# Engineering a nanobody against a Chloroflexota protein

The target is a methylene-tetrahydrofolate reductase C-terminal-like domain-containing protein from Chloroflexota.

Target sequence: MNKIRAFESTYLFCLKILSGIIPVLGNKRPFMWFMVTSEKALKKPLFGCQMCGQCILHSTGMVCPMGCPKTLRNGPCGGVRSNGNCEIKPDMKCVWVRAWDNSTQMAVFSDSIKEIQPQLDHSLSGTSAWINDIGKKNDS

Starting nanobody, numbered sequentially along the chain: EVQLVESGGGVVQPGGSLRLSCVASRIDIEHHTMAWYRQTPGNQRDWLATILDDGGPYYADSVKGRFTVSRDNAKNTVYLQMNSLRPEDTALYYCRDNYYDYWGQGTLVTVSS

Predicted structure:
Amino acid sequence: MNKIRAFESTYLFCLKILSGIIPVLGNKRPFMWFMVTSEKALKKPLFGCQMCGQCILHSTGMVCPMGCPKTLRNGPCGGVRSNGNCEIKPDMKCVWVRAWDNSTQMAVFSDSIKEIQPQLDHSLSGTSAWINDIGKKNDS
Amino acid sequence: EVQLVESGGGVVQPGGSLRLSCVASRIDIEHHTMAWYRQTPGNQRDWLATILDDGGPYYADSVKGRFTVSRDNAKNTVYLQMNSLRPEDTALYYCRDNYYDYWGQGTLVTVSS
């Protein structure tokens, strides 16, 4: 099993478990603190997470788009060089090129990168992306 | 018990400046994302600015370029420097700890001739 497929499987397991927990505990401050702390501790070293509060790793081939210097939520931009590198950081591979390449290795979410993502809501910065995502679904 | 106490509000003329402070007690905000909001009567709270634990700020378009958020972790305090104030900035200003989802009581800012 490759690394991308392992992360996808872990995401699906977490989604299953947290979908049962968050509707009950998601508004309790100790649980909110636990989730934020856990997400920061795990996602930052693995994916370079900046705690944007609206995680789309599962849709972008387990490549965090916050690594883009333009912080694009959809990409790649029109400035990507012919060698696949970023126009802003010429020695860095475009994170969106990597996201598209890696998405082809996913079993469940390989086409999710085609979905147009809304711009970031910066009022959610520093909060739990899991609570925000699952809580928003229950709000609707 | 956790408290966020805002201060520095007051009456100022259009074009003036104010600096708001938010002092936290019984929590350490060093590793927390903090935010500023404002509210006019009969309206929802409007997000103004967010400051990450590393000091990186984000601003609402309505205040970008005029307001600056900062933090002093040694004093457990977050600041909002408000420049070029307009009558539309008149509101009750709140500090929020995004980590704990706590809010202060607010400090009133009035921009009036």

All structures and binding effects described here are computed predictions, not measurements.

## Y100T

The predicted outcome of Y100T, in the binder's CDR3, is a gain in binding. Tyr100 only grazes the target's Arg29, and threonine does the same, so direct contacts do not explain the gain. A smaller side chain may suit the loop better. This variant becomes the template, the best design so far and the basis for the next swap.

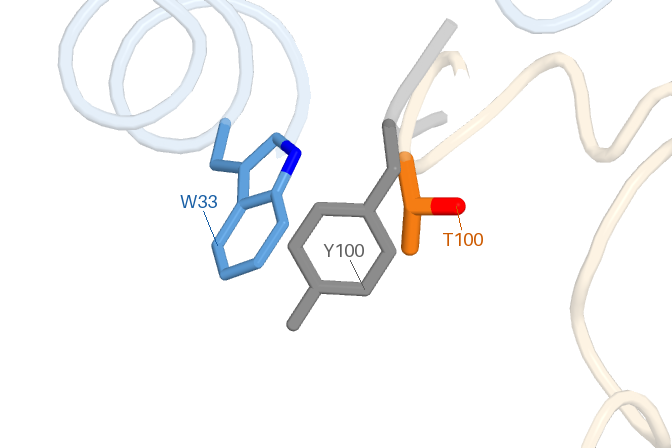
Y100T beside the target's Trp33, with the old side chain in gray, the new one in orange and the target in blue. Dashes in these pictures mark polar contacts in a single prediction; the text follows the consensus of the predictions, so the two can differ.

## Y58N

Should Y58N be made in CDR2, recognition of the target is expected to deteriorate. Tyr58 rests against the target's His122. Asparagine keeps that contact and adds a hydrogen bond, but a small amide probably cannot replace the broad face that an aromatic ring offers a histidine. Tyr58 stays.

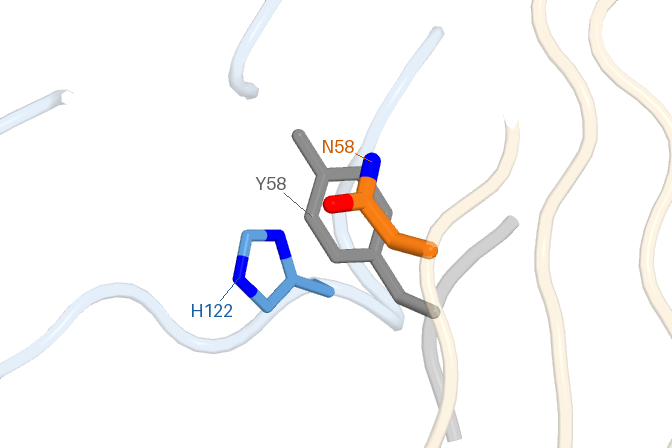
Y58N with the target's His122.

## R96Y

The binder bearing R96Y, in CDR3, falls far below the template in predicted binding. Arg96 only brushes the target's Ser123 and Thr127, yet with tyrosine there the complex cannot be modelled reliably. Such light contacts do not account for the loss; arginine may instead help hold CDR3 in shape. The swap is dropped.

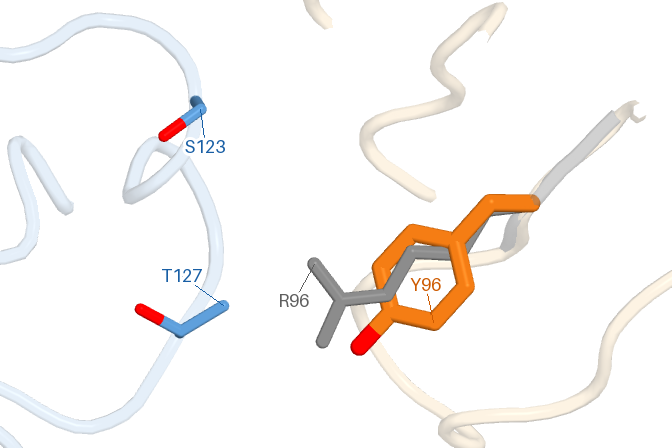
R96Y laid onto the template's pose, with the target's Ser123 and Thr127.

## T33S

Carrying T33S in CDR1, the modelled complex appears about as stable as the template's. Thr33 lies against the target's Ser125. With serine, which lacks threonine's methyl group, the binder shifts and residue 33 just reaches the target's Glu87 instead. The new pose brings no clear advantage, so Thr33 remains.

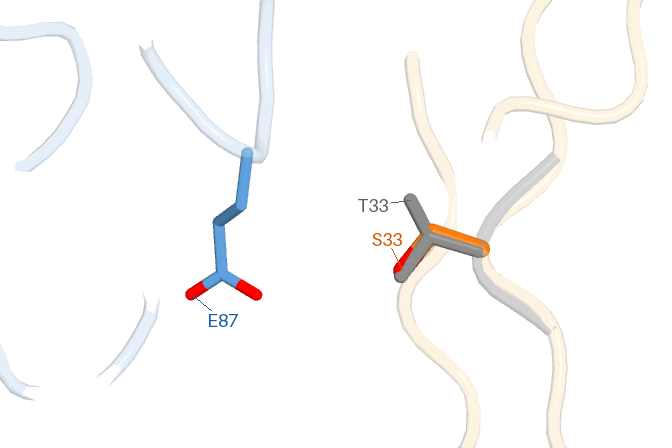
T33S with the target's Glu87, the old binder laid onto the new pose.

## D53E

With D53E in CDR2, the binder is predicted to bind more strongly than the template. Both aspartate and glutamate form a salt bridge with the target's Lys40. Glutamate is longer by a methylene group, which may let its carboxylate meet the lysine with less strain. The template is now D53E/Y100T.

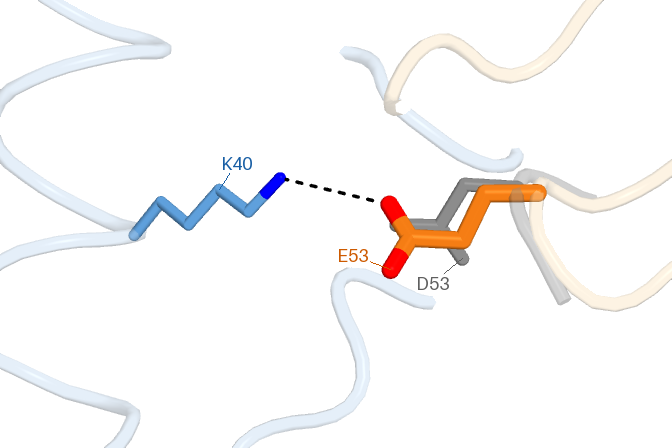
D53E with the target's Lys40.

## Y58D

The computed outcome of Y58D is a large loss of binding. Tyrosine's contact with the target's His122 gives way to a complex with no dependable pose. Aspartate removes the ring, as asparagine does, and also brings a negative charge that may be costly to shield from water here. The template is unchanged.

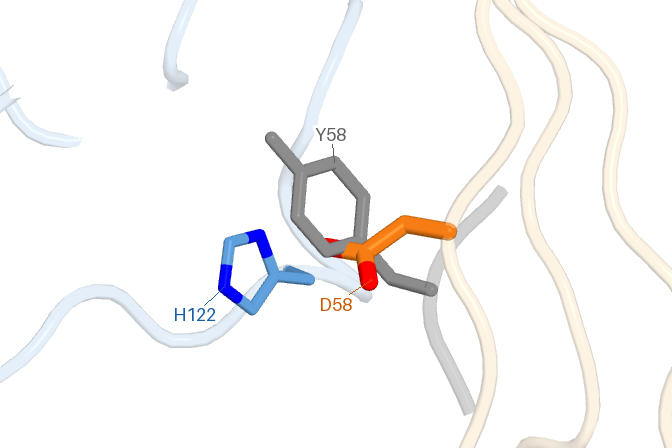
Y58D with the target's His122.

## Y58Q

Should Y58Q be made, predicted recognition of the target worsens. Glutamine touches the target's His122, as tyrosine does, and also hydrogen-bonds to it. Elsewhere, the binder's Ile27 gains contact with the target's Trp33. These additions apparently do not make up for the missing ring, and Tyr58 is kept.

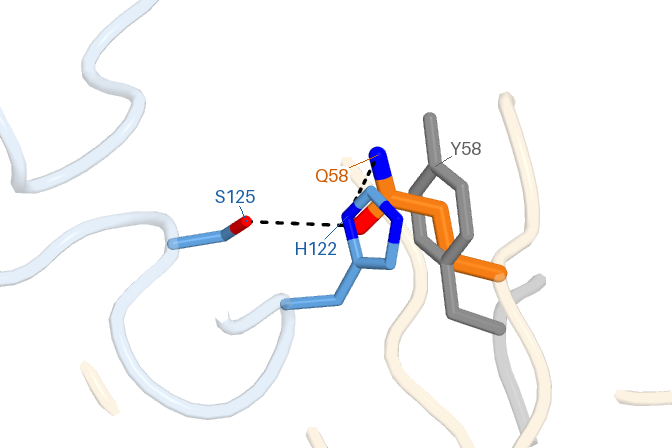
Y58Q with the target's His122 and Ser125.

## T100I

The binder bearing T100I is predicted to perform like the template. In the current template, Thr100 sits against the target's Trp33 and hydrogen-bonds to it through the binder's backbone. Isoleucine only skims the target's Arg29 and Trp33, so those closer contacts seem dispensable. With nothing gained, threonine stays.

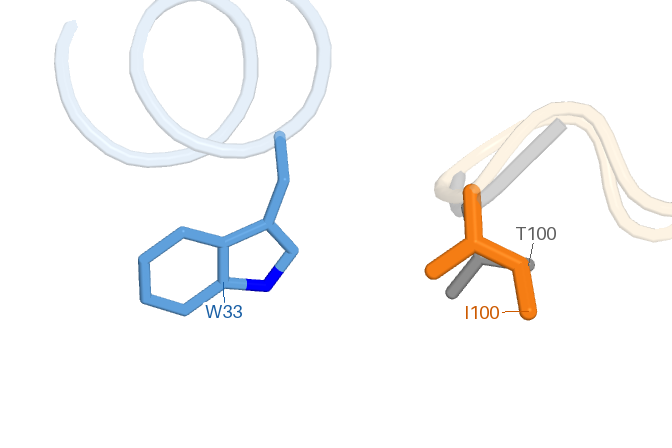
T100I with the target's Trp33.

## L52I

Carrying L52I in CDR2, the complex is predicted to be less stable than the template's. Leucine and isoleucine both make only glancing contact with the target's Ser125, which leaves the loss unexplained. Branching closer to the backbone may disturb the loop. Leu52 is retained.

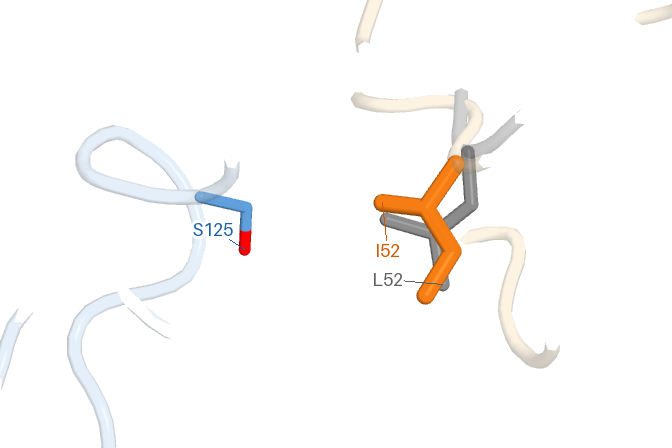
L52I with the target's Ser125.

## R96S

With R96S, the binder is expected to bind far more weakly than the template. Arginine's light touch on the target's Ser123 and Thr127 is again replaced by an uncertain pose. Since a small polar residue and a large aromatic one both fare badly, arginine's charge or reach probably serves a structural purpose. Arg96 stays.

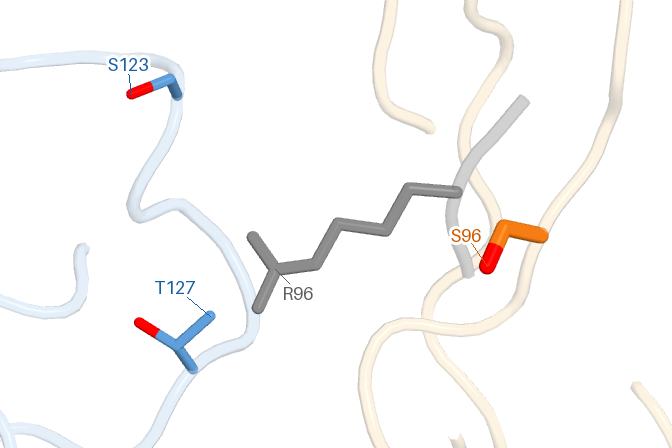
R96S with the target's Ser123 and Thr127.

## G56R

The predicted outcome of G56R, in CDR2, is a gain in binding. Glycine has no side chain and makes no lasting contact with the target, whereas arginine reaches out to hydrogen-bond with the target's Gln50. Its long, donor-rich side chain plausibly extends the interface. The template becomes D53E/G56R/Y100T.

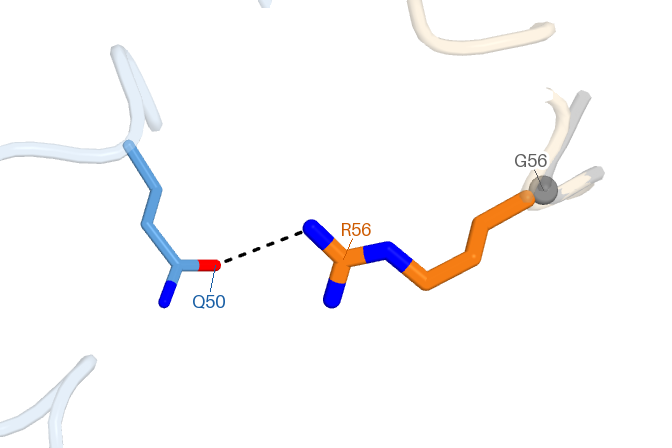
G56R with the target's Gln50.

## T50W

Should T50W be made in CDR2, recognition is expected to deteriorate sharply. The binder's Thr50 hydrogen-bonds to the backbone of the target's His122, and with tryptophan no convincing pose emerges. A residue so close to the target's main chain probably has no room for an indole ring. The swap is discarded.

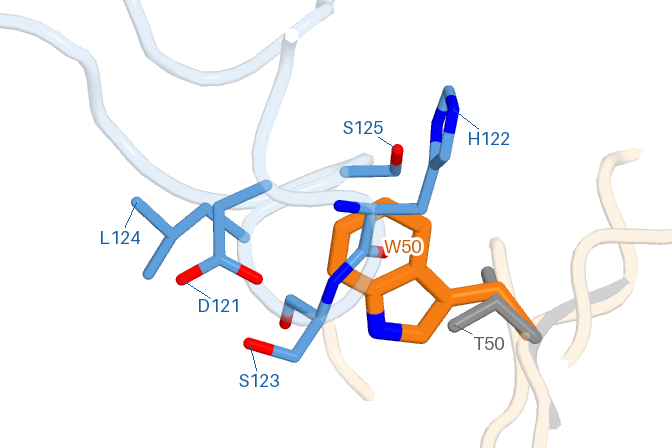
T50W laid onto the template's pose, with the target's Asp121, His122, Ser123, Leu124 and Ser125.

## E53Y

The binder bearing E53Y is predicted to underperform the template by a wide margin. The salt bridge to the target's Lys40 disappears, and tyrosine finds no steady partner. The binder also loses the backbone hydrogen bonds from His31 to the target's Lys40 and from Thr100 to the target's Trp33, along with Tyr102's contact with that tryptophan.

The binder's Tyr99 now touches and hydrogen-bonds to Trp33, apparently without compensating. The charge pair may therefore steady the interface beyond its own site, and Glu53 is kept.

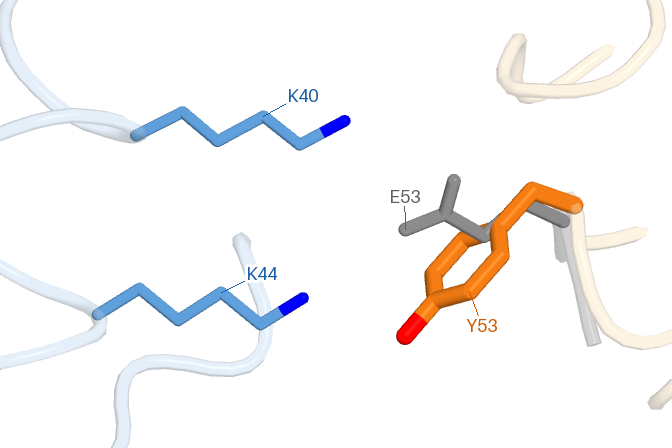
E53Y with the target's Lys40 and Lys44.

## T50I

Carrying T50I, the modelled complex appears less stable than the template's. Isoleucine leans on the target's His122 but has no hydroxyl to make threonine's hydrogen bond to its backbone. It is also larger, so this swap alone cannot separate polarity from size. Thr50 remains.

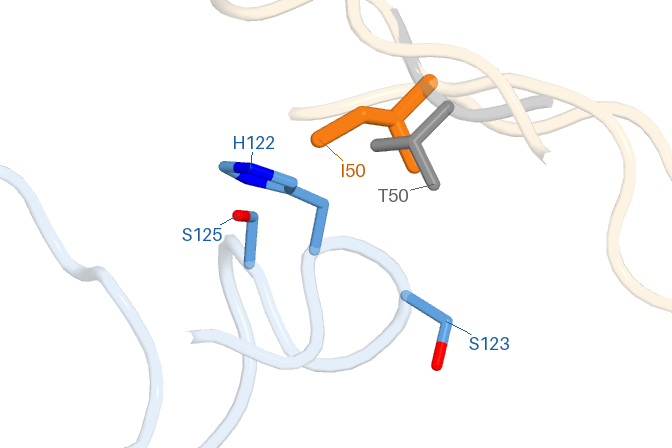
T50I with the target's His122, Ser123 and Ser125.

## T50V

With T50V, the binder is predicted to bind about as strongly as the template. Valine also trades the hydrogen bond for nonpolar contact with the target's His122, but closely matches threonine in shape. The comparison suggests that isoleucine's extra bulk, more than the missing hydroxyl, causes its loss. The template keeps threonine.

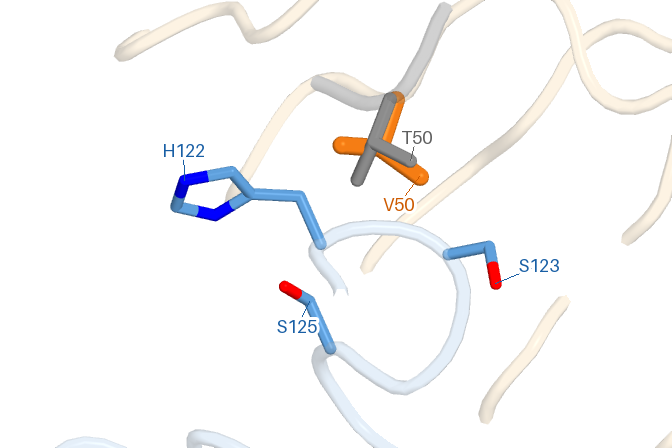
T50V with the target's His122, Ser123 and Ser125.

## T50Q

The computed outcome of T50Q is a large loss of binding. Glutamine preserves the hydrogen bond to the target's His122 backbone, adds bonds to the backbone and side chain of Ser125, and touches Ser123. Meanwhile, the binder's Thr33 loses contact with Ser125, and its His31 and Thr100 lose their backbone hydrogen bonds to the target's Lys40 and Trp33.

The longer side chain seems to win local contacts by unsettling the wider fit. The swap is not carried forward.

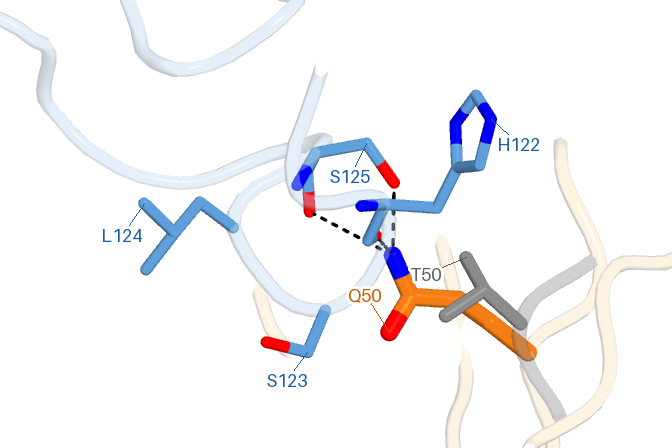
T50Q with the target's His122, Ser123, Leu124 and Ser125.

## T100V

Should T100V be made, recognition is predicted to continue essentially unaltered. Like isoleucine, valine gives up threonine's backbone hydrogen bond and close contact with the target's Trp33, only brushing that residue and Arg29. Threonine, valine and isoleucine all branch at the beta carbon, so shape may matter more here than polarity. Thr100 stays.

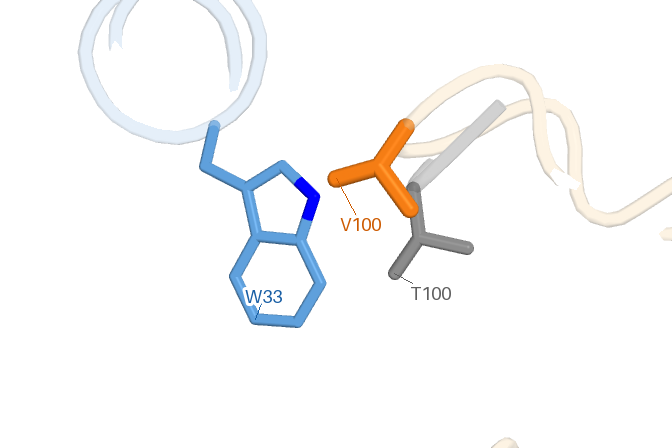
T100V with the target's Trp33.

## Y58R

The binder bearing Y58R underperforms the template in predicted binding. Arginine lies against the target's His122 just as tyrosine does, so the loss is not a matter of a missing contact. Its flexible, charged side chain is probably a poorer partner for histidine than a rigid aromatic ring. Tyr58 is retained.

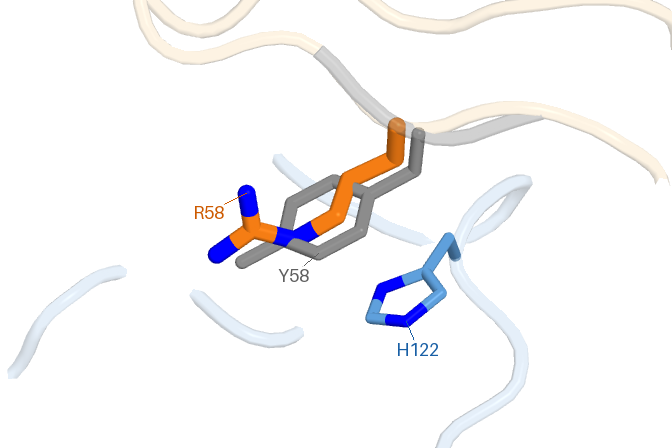
Y58R with the target's His122.

## The final design

The best design overall is D53E/G56R/Y100T. It is predicted to bind far better than the starting nanobody, and its interface is modelled with confidence.

Final sequence: EVQLVESGGGVVQPGGSLRLSCVASRIDIEHHTMAWYRQTPGNQRDWLATILEDGRPYYADSVKGRFTVSRDNAKNTVYLQMNSLRPEDTALYYCRDNYTDYWGQGTLVTVSS

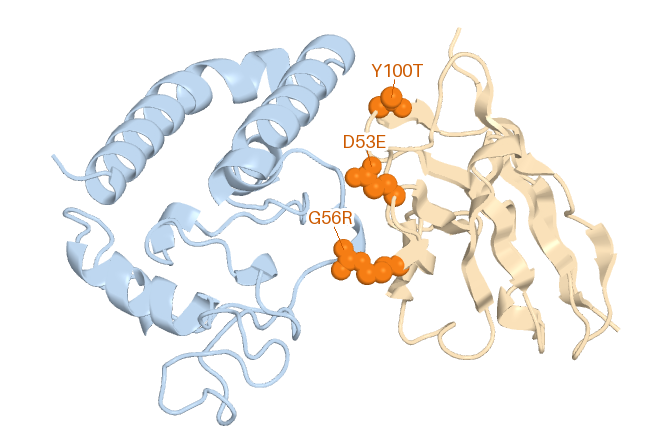
The whole final complex, with the target in pale blue, the binder in pale orange and the side chains that differ from the start as orange spheres.

## What the target wants from a binder

The predictions favor a binder that engages two regions of the target. Along the helical stretch from Arg29 to Lys40, the binder's Tyr99 meets Val36 and Thr37, Asp101 meets Arg29 and Met32, Thr100 meets Trp33, and Tyr102 meets Arg29 and Trp33. Around the target's His122 to Thr127, the binder contributes Thr33, Trp47, Thr50, Tyr58 and Asn98. Of these, Trp47, Asn98, Tyr99, Asp101 and Tyr102 are never swapped, so their preferences remain untested.

In CDR2, the favored choices are an acid at 53, preferably glutamate, for the target's Lys40, and arginine at 56 for the target's Gln50. The target's His122 is best served by tyrosine at binder position 58 and a compact threonine or valine at 50. In CDR3, position 100 does better with threonine than tyrosine and tolerates valine or isoleucine. Leu52 and Arg96 are worth keeping despite their faint contacts, while position 33 accepts serine with a shifted pose.

The predictions disfavor larger side chains at 50, amides or charged residues at 58, and loss of the acid at 53 or the arginine at 96. Extra hydrogen bonds do not rescue a swap that gives up the ring at 58 or appears to crowd position 50.